Student: What is the target, and where does the binder sit?

Tutor: It is a 3-hydroxybutyryl-CoA dehydratase, or possibly one domain of it, from a Gammaproteobacteria bacterium. The site combines an exposed strand edge with neighbouring helices and loops.

Student: The target sequence is: MDAQRYYEDVEVGQPLVERVVTPTRRLAVQFAGASGDFYEIHYDKDFAIQAGFPDVIVHGAQKAAFITQMLTSWMGLDGVLKKVRCSFRGVDFFGVALTCNGKVTAKHIEGNQHCVTREVWMDNARGVRTTLGGGVVVLPSRAGMRVNQPQRAGERR

Our 63-residue minibinder starts as: MIEIELEKPDNGESILAFIQDVLRSFPRQKGKAIIRITDKDGTTTIVVEFEYDEDGELLIRFL

Tutor: Its first strand pairs with target residues Lys82 to Cys86, and its first helix lies against the target's helices. All structures and outcomes here are computed predictions, untested by experiment. Each step is compared with the reference, the best design so far.

Student: What does K40Y do? Binder Lys40, in a loop, makes no steady target contact.

Tutor: Predicted affinity is lower, and the binder has no reliable placement. The contacts don't explain why.

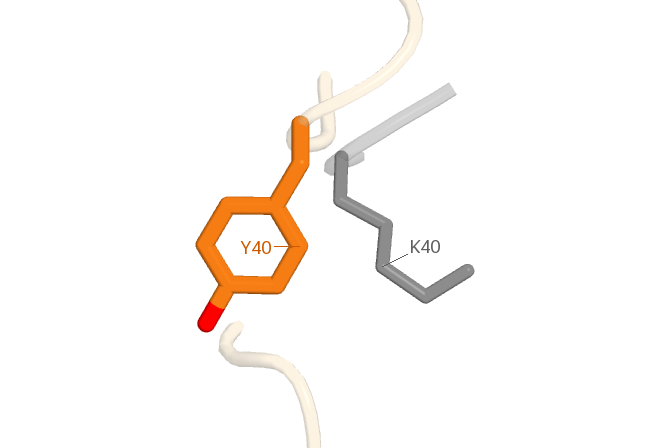
K40Y, with no target residue near enough to draw; close-ups show old side chains gray, new ones orange and target residues blue. Each close-up shows one of several predicted models, with close polar atoms joined by dashes; the discussion ignores those that don't recur across predictions.

Student: Next is L6I/G12S. Strand residue Leu6 rests on target Cys86, and loop residue Gly12 grazes target Tyr39.

Tutor: Predicted affinity is about the same. Ile6 adds target Phe88 and Ser12 meets Tyr39, but binder Asn11 loses its hydrogen bond to Tyr39, perhaps offsetting the gains. The reference stays.

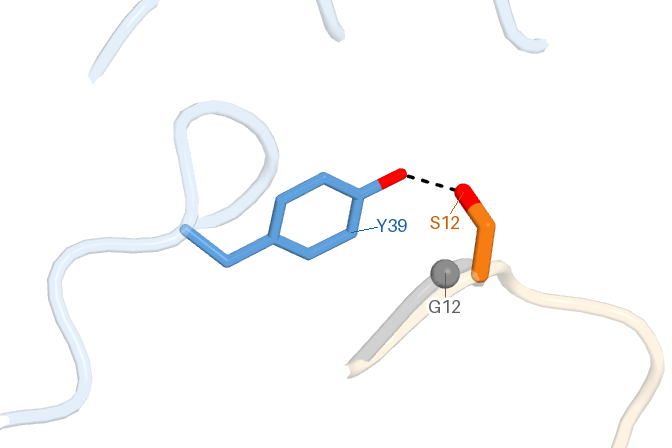
G12S beside target Tyr39.

Student: And I4P/E7N? Ile4 brushes target Val84. Glu7 pairs with target Cys86 through the backbone, hydrogen-bonds to Ser87 and forms a salt bridge with Arg89.

Tutor: This pair has lower predicted affinity and no dependable pose. Proline lacks a backbone NH and may distort the strand, though either mutation could be responsible.

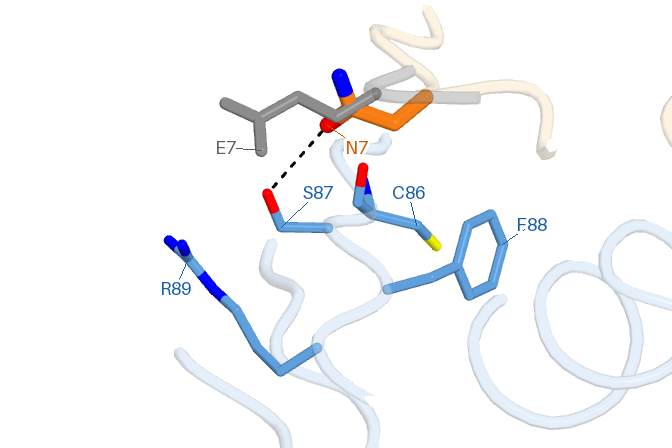
E7N with target Cys86, Ser87, Phe88 and Arg89.

Student: What about I2Q/F18H? Ile2 lightly touches target Leu81 and Lys82, while helix residue Phe18 lies against target Gly60, Ala61 and Phe88.

Tutor: Predicted affinity is lower, with the placement uncertain. Both mutations put polar groups by largely nonpolar surfaces, a plausible cost.

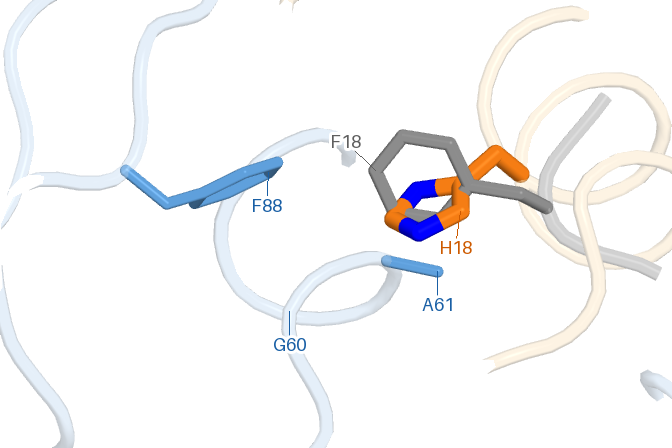
F18H with target Gly60, Ala61 and Phe88.

Student: I2E/E7N changes the residues near target Leu81 and Arg89. How does it fare?

Tutor: No clear pose emerges, and predicted affinity is lower. A charge beside Leu81 may be unfavorable, but Asn7 could also contribute.

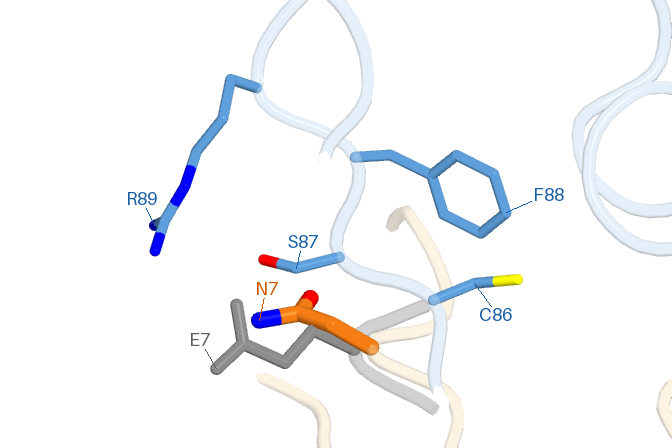
E7N near target Cys86 through Arg89.

Student: E7K/F18M reverses the charge facing target Arg89 and replaces the ring on target Phe88. What happens?

Tutor: Predicted affinity barely moves, so the reference stands. Lys7 loses the salt bridge but pairs with the backbone of both Cys86 and Phe88, and Met18 still covers Ala61 and Phe88. The salt bridge appears dispensable.

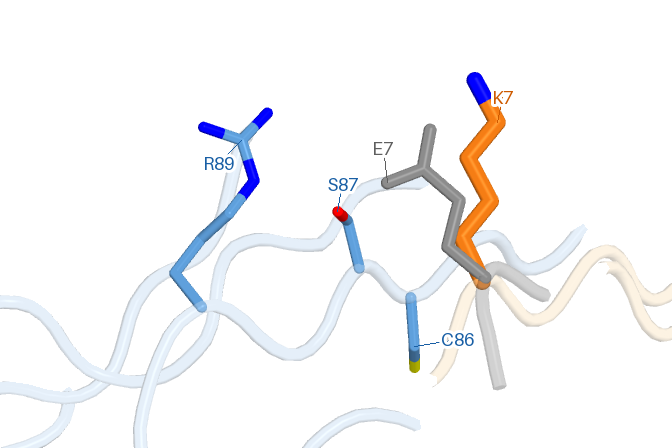
E7K with target Cys86, Ser87 and Arg89.

Student: And I4P/F18Y, at the residues by target Val84 and Phe88?

Tutor: Predicted affinity is lower, without a trustworthy pose. Proline may disrupt the strand, or the tyrosine hydroxyl may suit the nonpolar patch poorly.

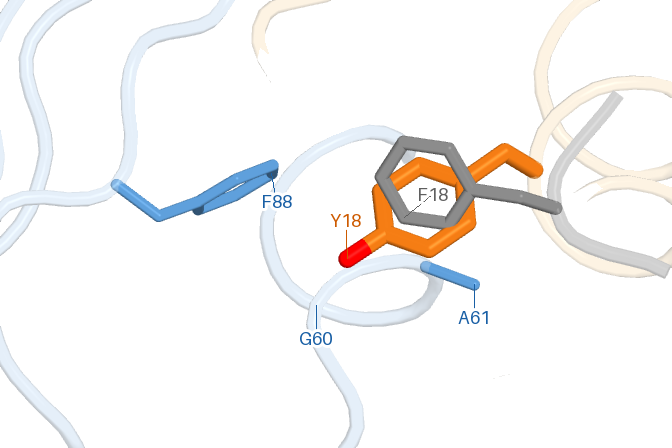
F18Y with target Gly60, Ala61 and Phe88.

Student: Now D21K/P27N. Helix residue Asp21 touches target Phe31 and Ala61, hydrogen-bonds to Ser35 and sits near the like-charged Asp37. Loop residue Pro27 rests on target Thr72.

Tutor: There is no real change in predicted affinity, and neither is kept. Lys21 contacts target Phe31, Ala61 and Ala65, while Asn27 only skims Leu77. Relief of repulsion may be offset by lysine's bulk or by losing the Thr72 contact.

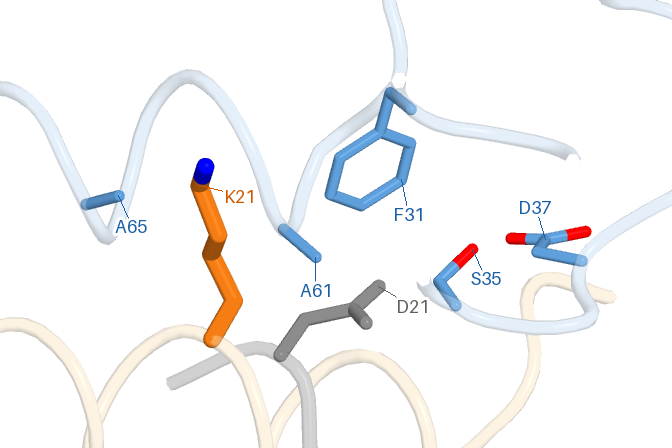
D21K among target Phe31, Ser35, Asp37, Ala61 and Ala65.

Student: What of I2D/P27L, changing the residues by target Leu81 and Thr72?

Tutor: Predicted affinity is lower and the pose is unresolved. Another polar residue at position 2 is suspect, but Leu27 cannot be excluded.

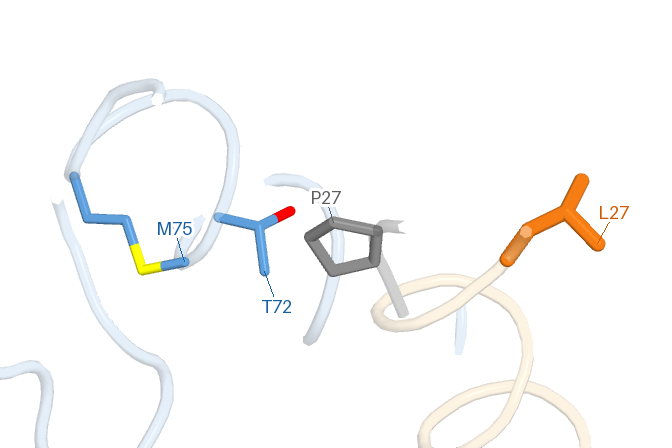
P27L near target Thr72 and Met75, with the variant overlaid on the reference pose.

Student: Then F18L/R24E? Phe18 covers target Gly60, Ala61 and Phe88, and helix residue Arg24 just reaches target Ala34 and Ser35.

Tutor: Predicted affinity is similar, leaving the reference in place. Leu18 retains Ala61 and Phe88, while Glu24 has no lasting contact. Position 18 seems to accept nonpolar side chains without a ring.

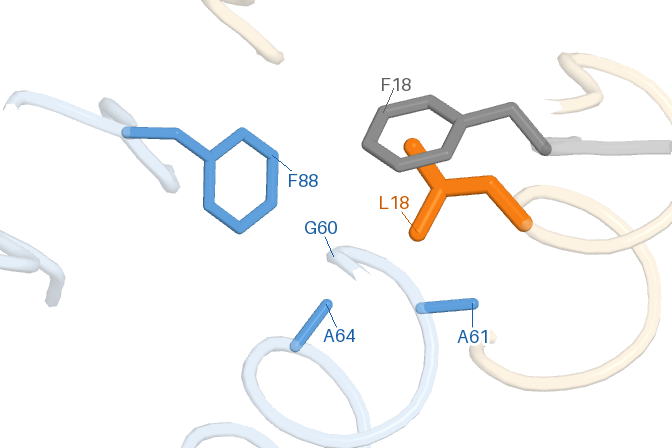
F18L with target Gly60, Ala61, Ala64 and Phe88.

Student: How about I4V/F26L? Ile4 grazes target Val84, and loop residue Phe26 lies on target Thr68 and Leu81.

Tutor: Predicted affinity is much higher, making this the reference. Val4 settles against Val84 and binder Ile2 against Leu81, while Leu26 has no steady contact in this prediction. Smaller side chains may let the strand seat better, but neither mutation can be credited alone.

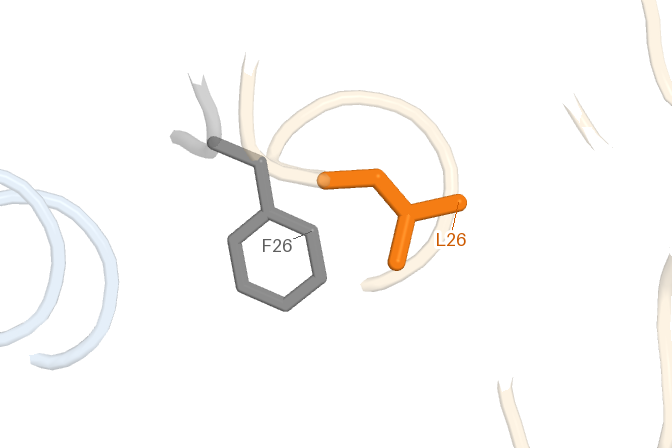
F26L, with the earlier binder overlaid on the variant's pose and no target residue near enough to draw.

Student: What does D21A do? Asp21 now touches target Phe31, Asp37 and Ala61, and hydrogen-bonds to Ser35.

Tutor: It gives far higher predicted affinity and is carried forward. Ala21 keeps Phe31 and Ala61, and binder Glu13 gains hydrogen bonds to target His42 and Gly60. Alanine probably removes the repulsion with Asp37 without adding lysine's bulk, outweighing the lost Ser35 bond.

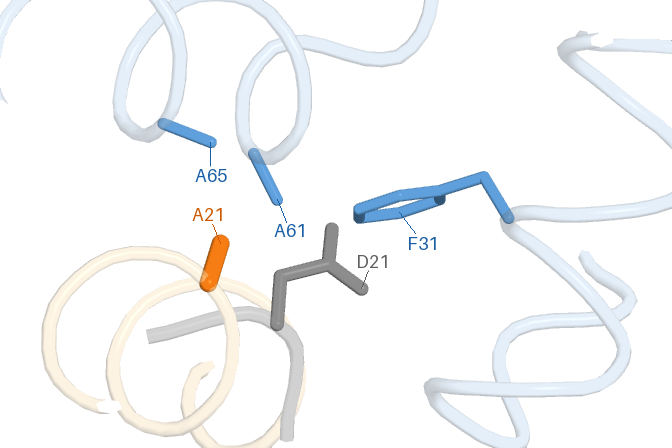
D21A with target Phe31, Ala61 and Ala65, the earlier binder overlaid on the variant's pose.

Student: And I2Y, where Ile2 sits against target Leu81?

Tutor: Predicted affinity is much lower. Tyr2 still touches Leu81, but binder Leu26, which reaches Leu81 in the current reference, loses it. Binder Ser25 also loses its backbone hydrogen bond to target Thr72. The ring may crowd that loop away.

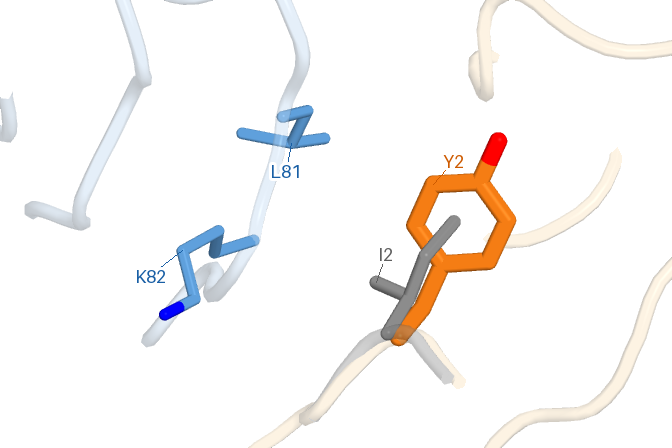
I2Y with target Leu81 and Lys82.

Student: Next is E7L/S14P. Glu7 bonds to target Cys86 and Ser87, and loop residue Ser14 brushes target Asp37.

Tutor: Predicted affinity is essentially unchanged, so neither is adopted. Leu7 pairs with the Cys86 and Phe88 backbone, and Pro14 rests on Asp37. Position 7 apparently works largely through its main chain.

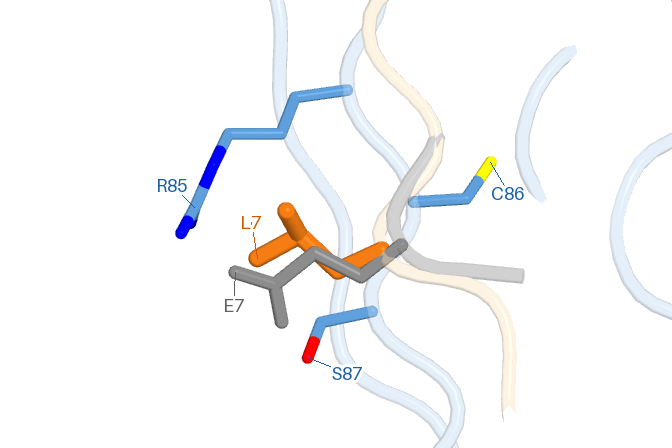
E7L with target Arg85, Cys86 and Ser87.

Student: What about N11P/E13Y, in the same loop? Asn11 makes a backbone hydrogen bond to target Tyr39. Glu13 bonds to target His42 and Gly60 but lies near Asp37.

Tutor: Predicted affinity is higher, and both enter the reference. Pro11 packs against target Phe53, Tyr13 has no stable contact, and binder Glu7 adds backbone pairing with Phe88. A stiffer loop or one less acid near Asp37 could explain it.

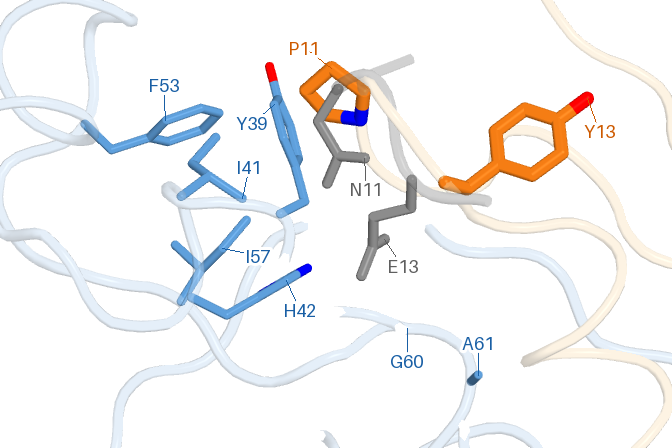
N11P/E13Y with target Tyr39, Ile41, His42, Phe53, Ile57, Gly60 and Ala61.

Student: And A21L? Ala21 now touches target Phe31, Ala61 and Ala65.

Tutor: The result is far lower predicted affinity. Leu21 meets the same residues, but binder Ser25 loses its packing and hydrogen bond with target Gln69. The larger side chain probably props the helix away.

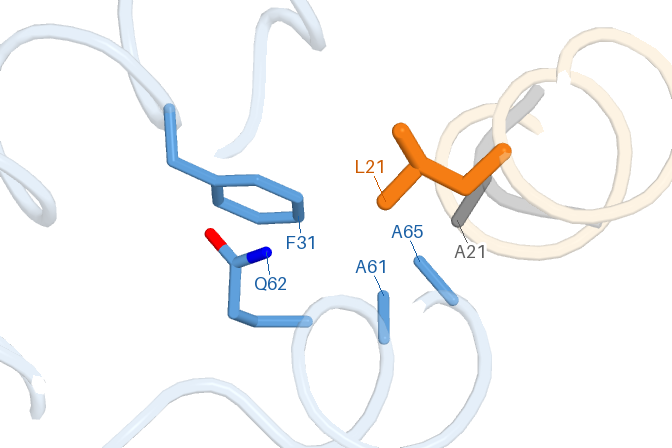
A21L with target Phe31, Ala61, Gln62 and Ala65.

Student: Which design is best overall?

Tutor: The one carrying I4V/N11P/E13Y/D21A/F26L, which has a confidently modelled interface and much higher predicted affinity than the start.

Its sequence is: MIEVELEKPDPGYSILAFIQAVLRSLPRQKGKAIIRITDKDGTTTIVVEFEYDEDGELLIRFL

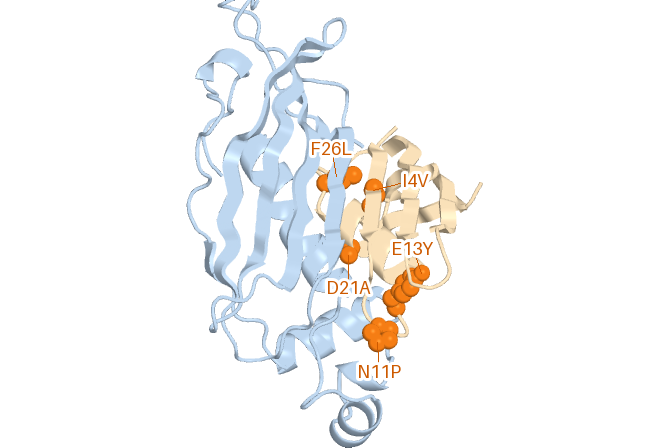
The final complex, with the target pale blue, the binder pale orange and the mutated side chains as orange spheres.

Student: So what does this target want from a binder?

Tutor: The predictions favor a strand whose residues 3, 5 and 7 pair with the target backbone from Lys82 to Phe88, with binder Glu5 forming a salt bridge to Lys83. Between them, aliphatic Ile2, Val4 and Leu6 cover target Leu81, Val84 and Cys86.

On the binder's helix, they favor a nonpolar residue at 18 against target Ala61 and Phe88, a small uncharged one at 21 by Phe31, and Ser25 bonding to Gln69 and Thr72. In the binder's loops, Asp10 bonds to target His42, Pro11 meets Phe53, Leu26 meets Leu81, and Pro27 covers Thr72 and Met75.

The clearest things to avoid are tyrosine at 2, and leucine or an acid at 21. Tyrosine at 40 also fares poorly, for unclear reasons. Polar residues at 2 or 18, proline at 4, asparagine at 7 and leucine at 27 look risky, though they appear only in paired mutations.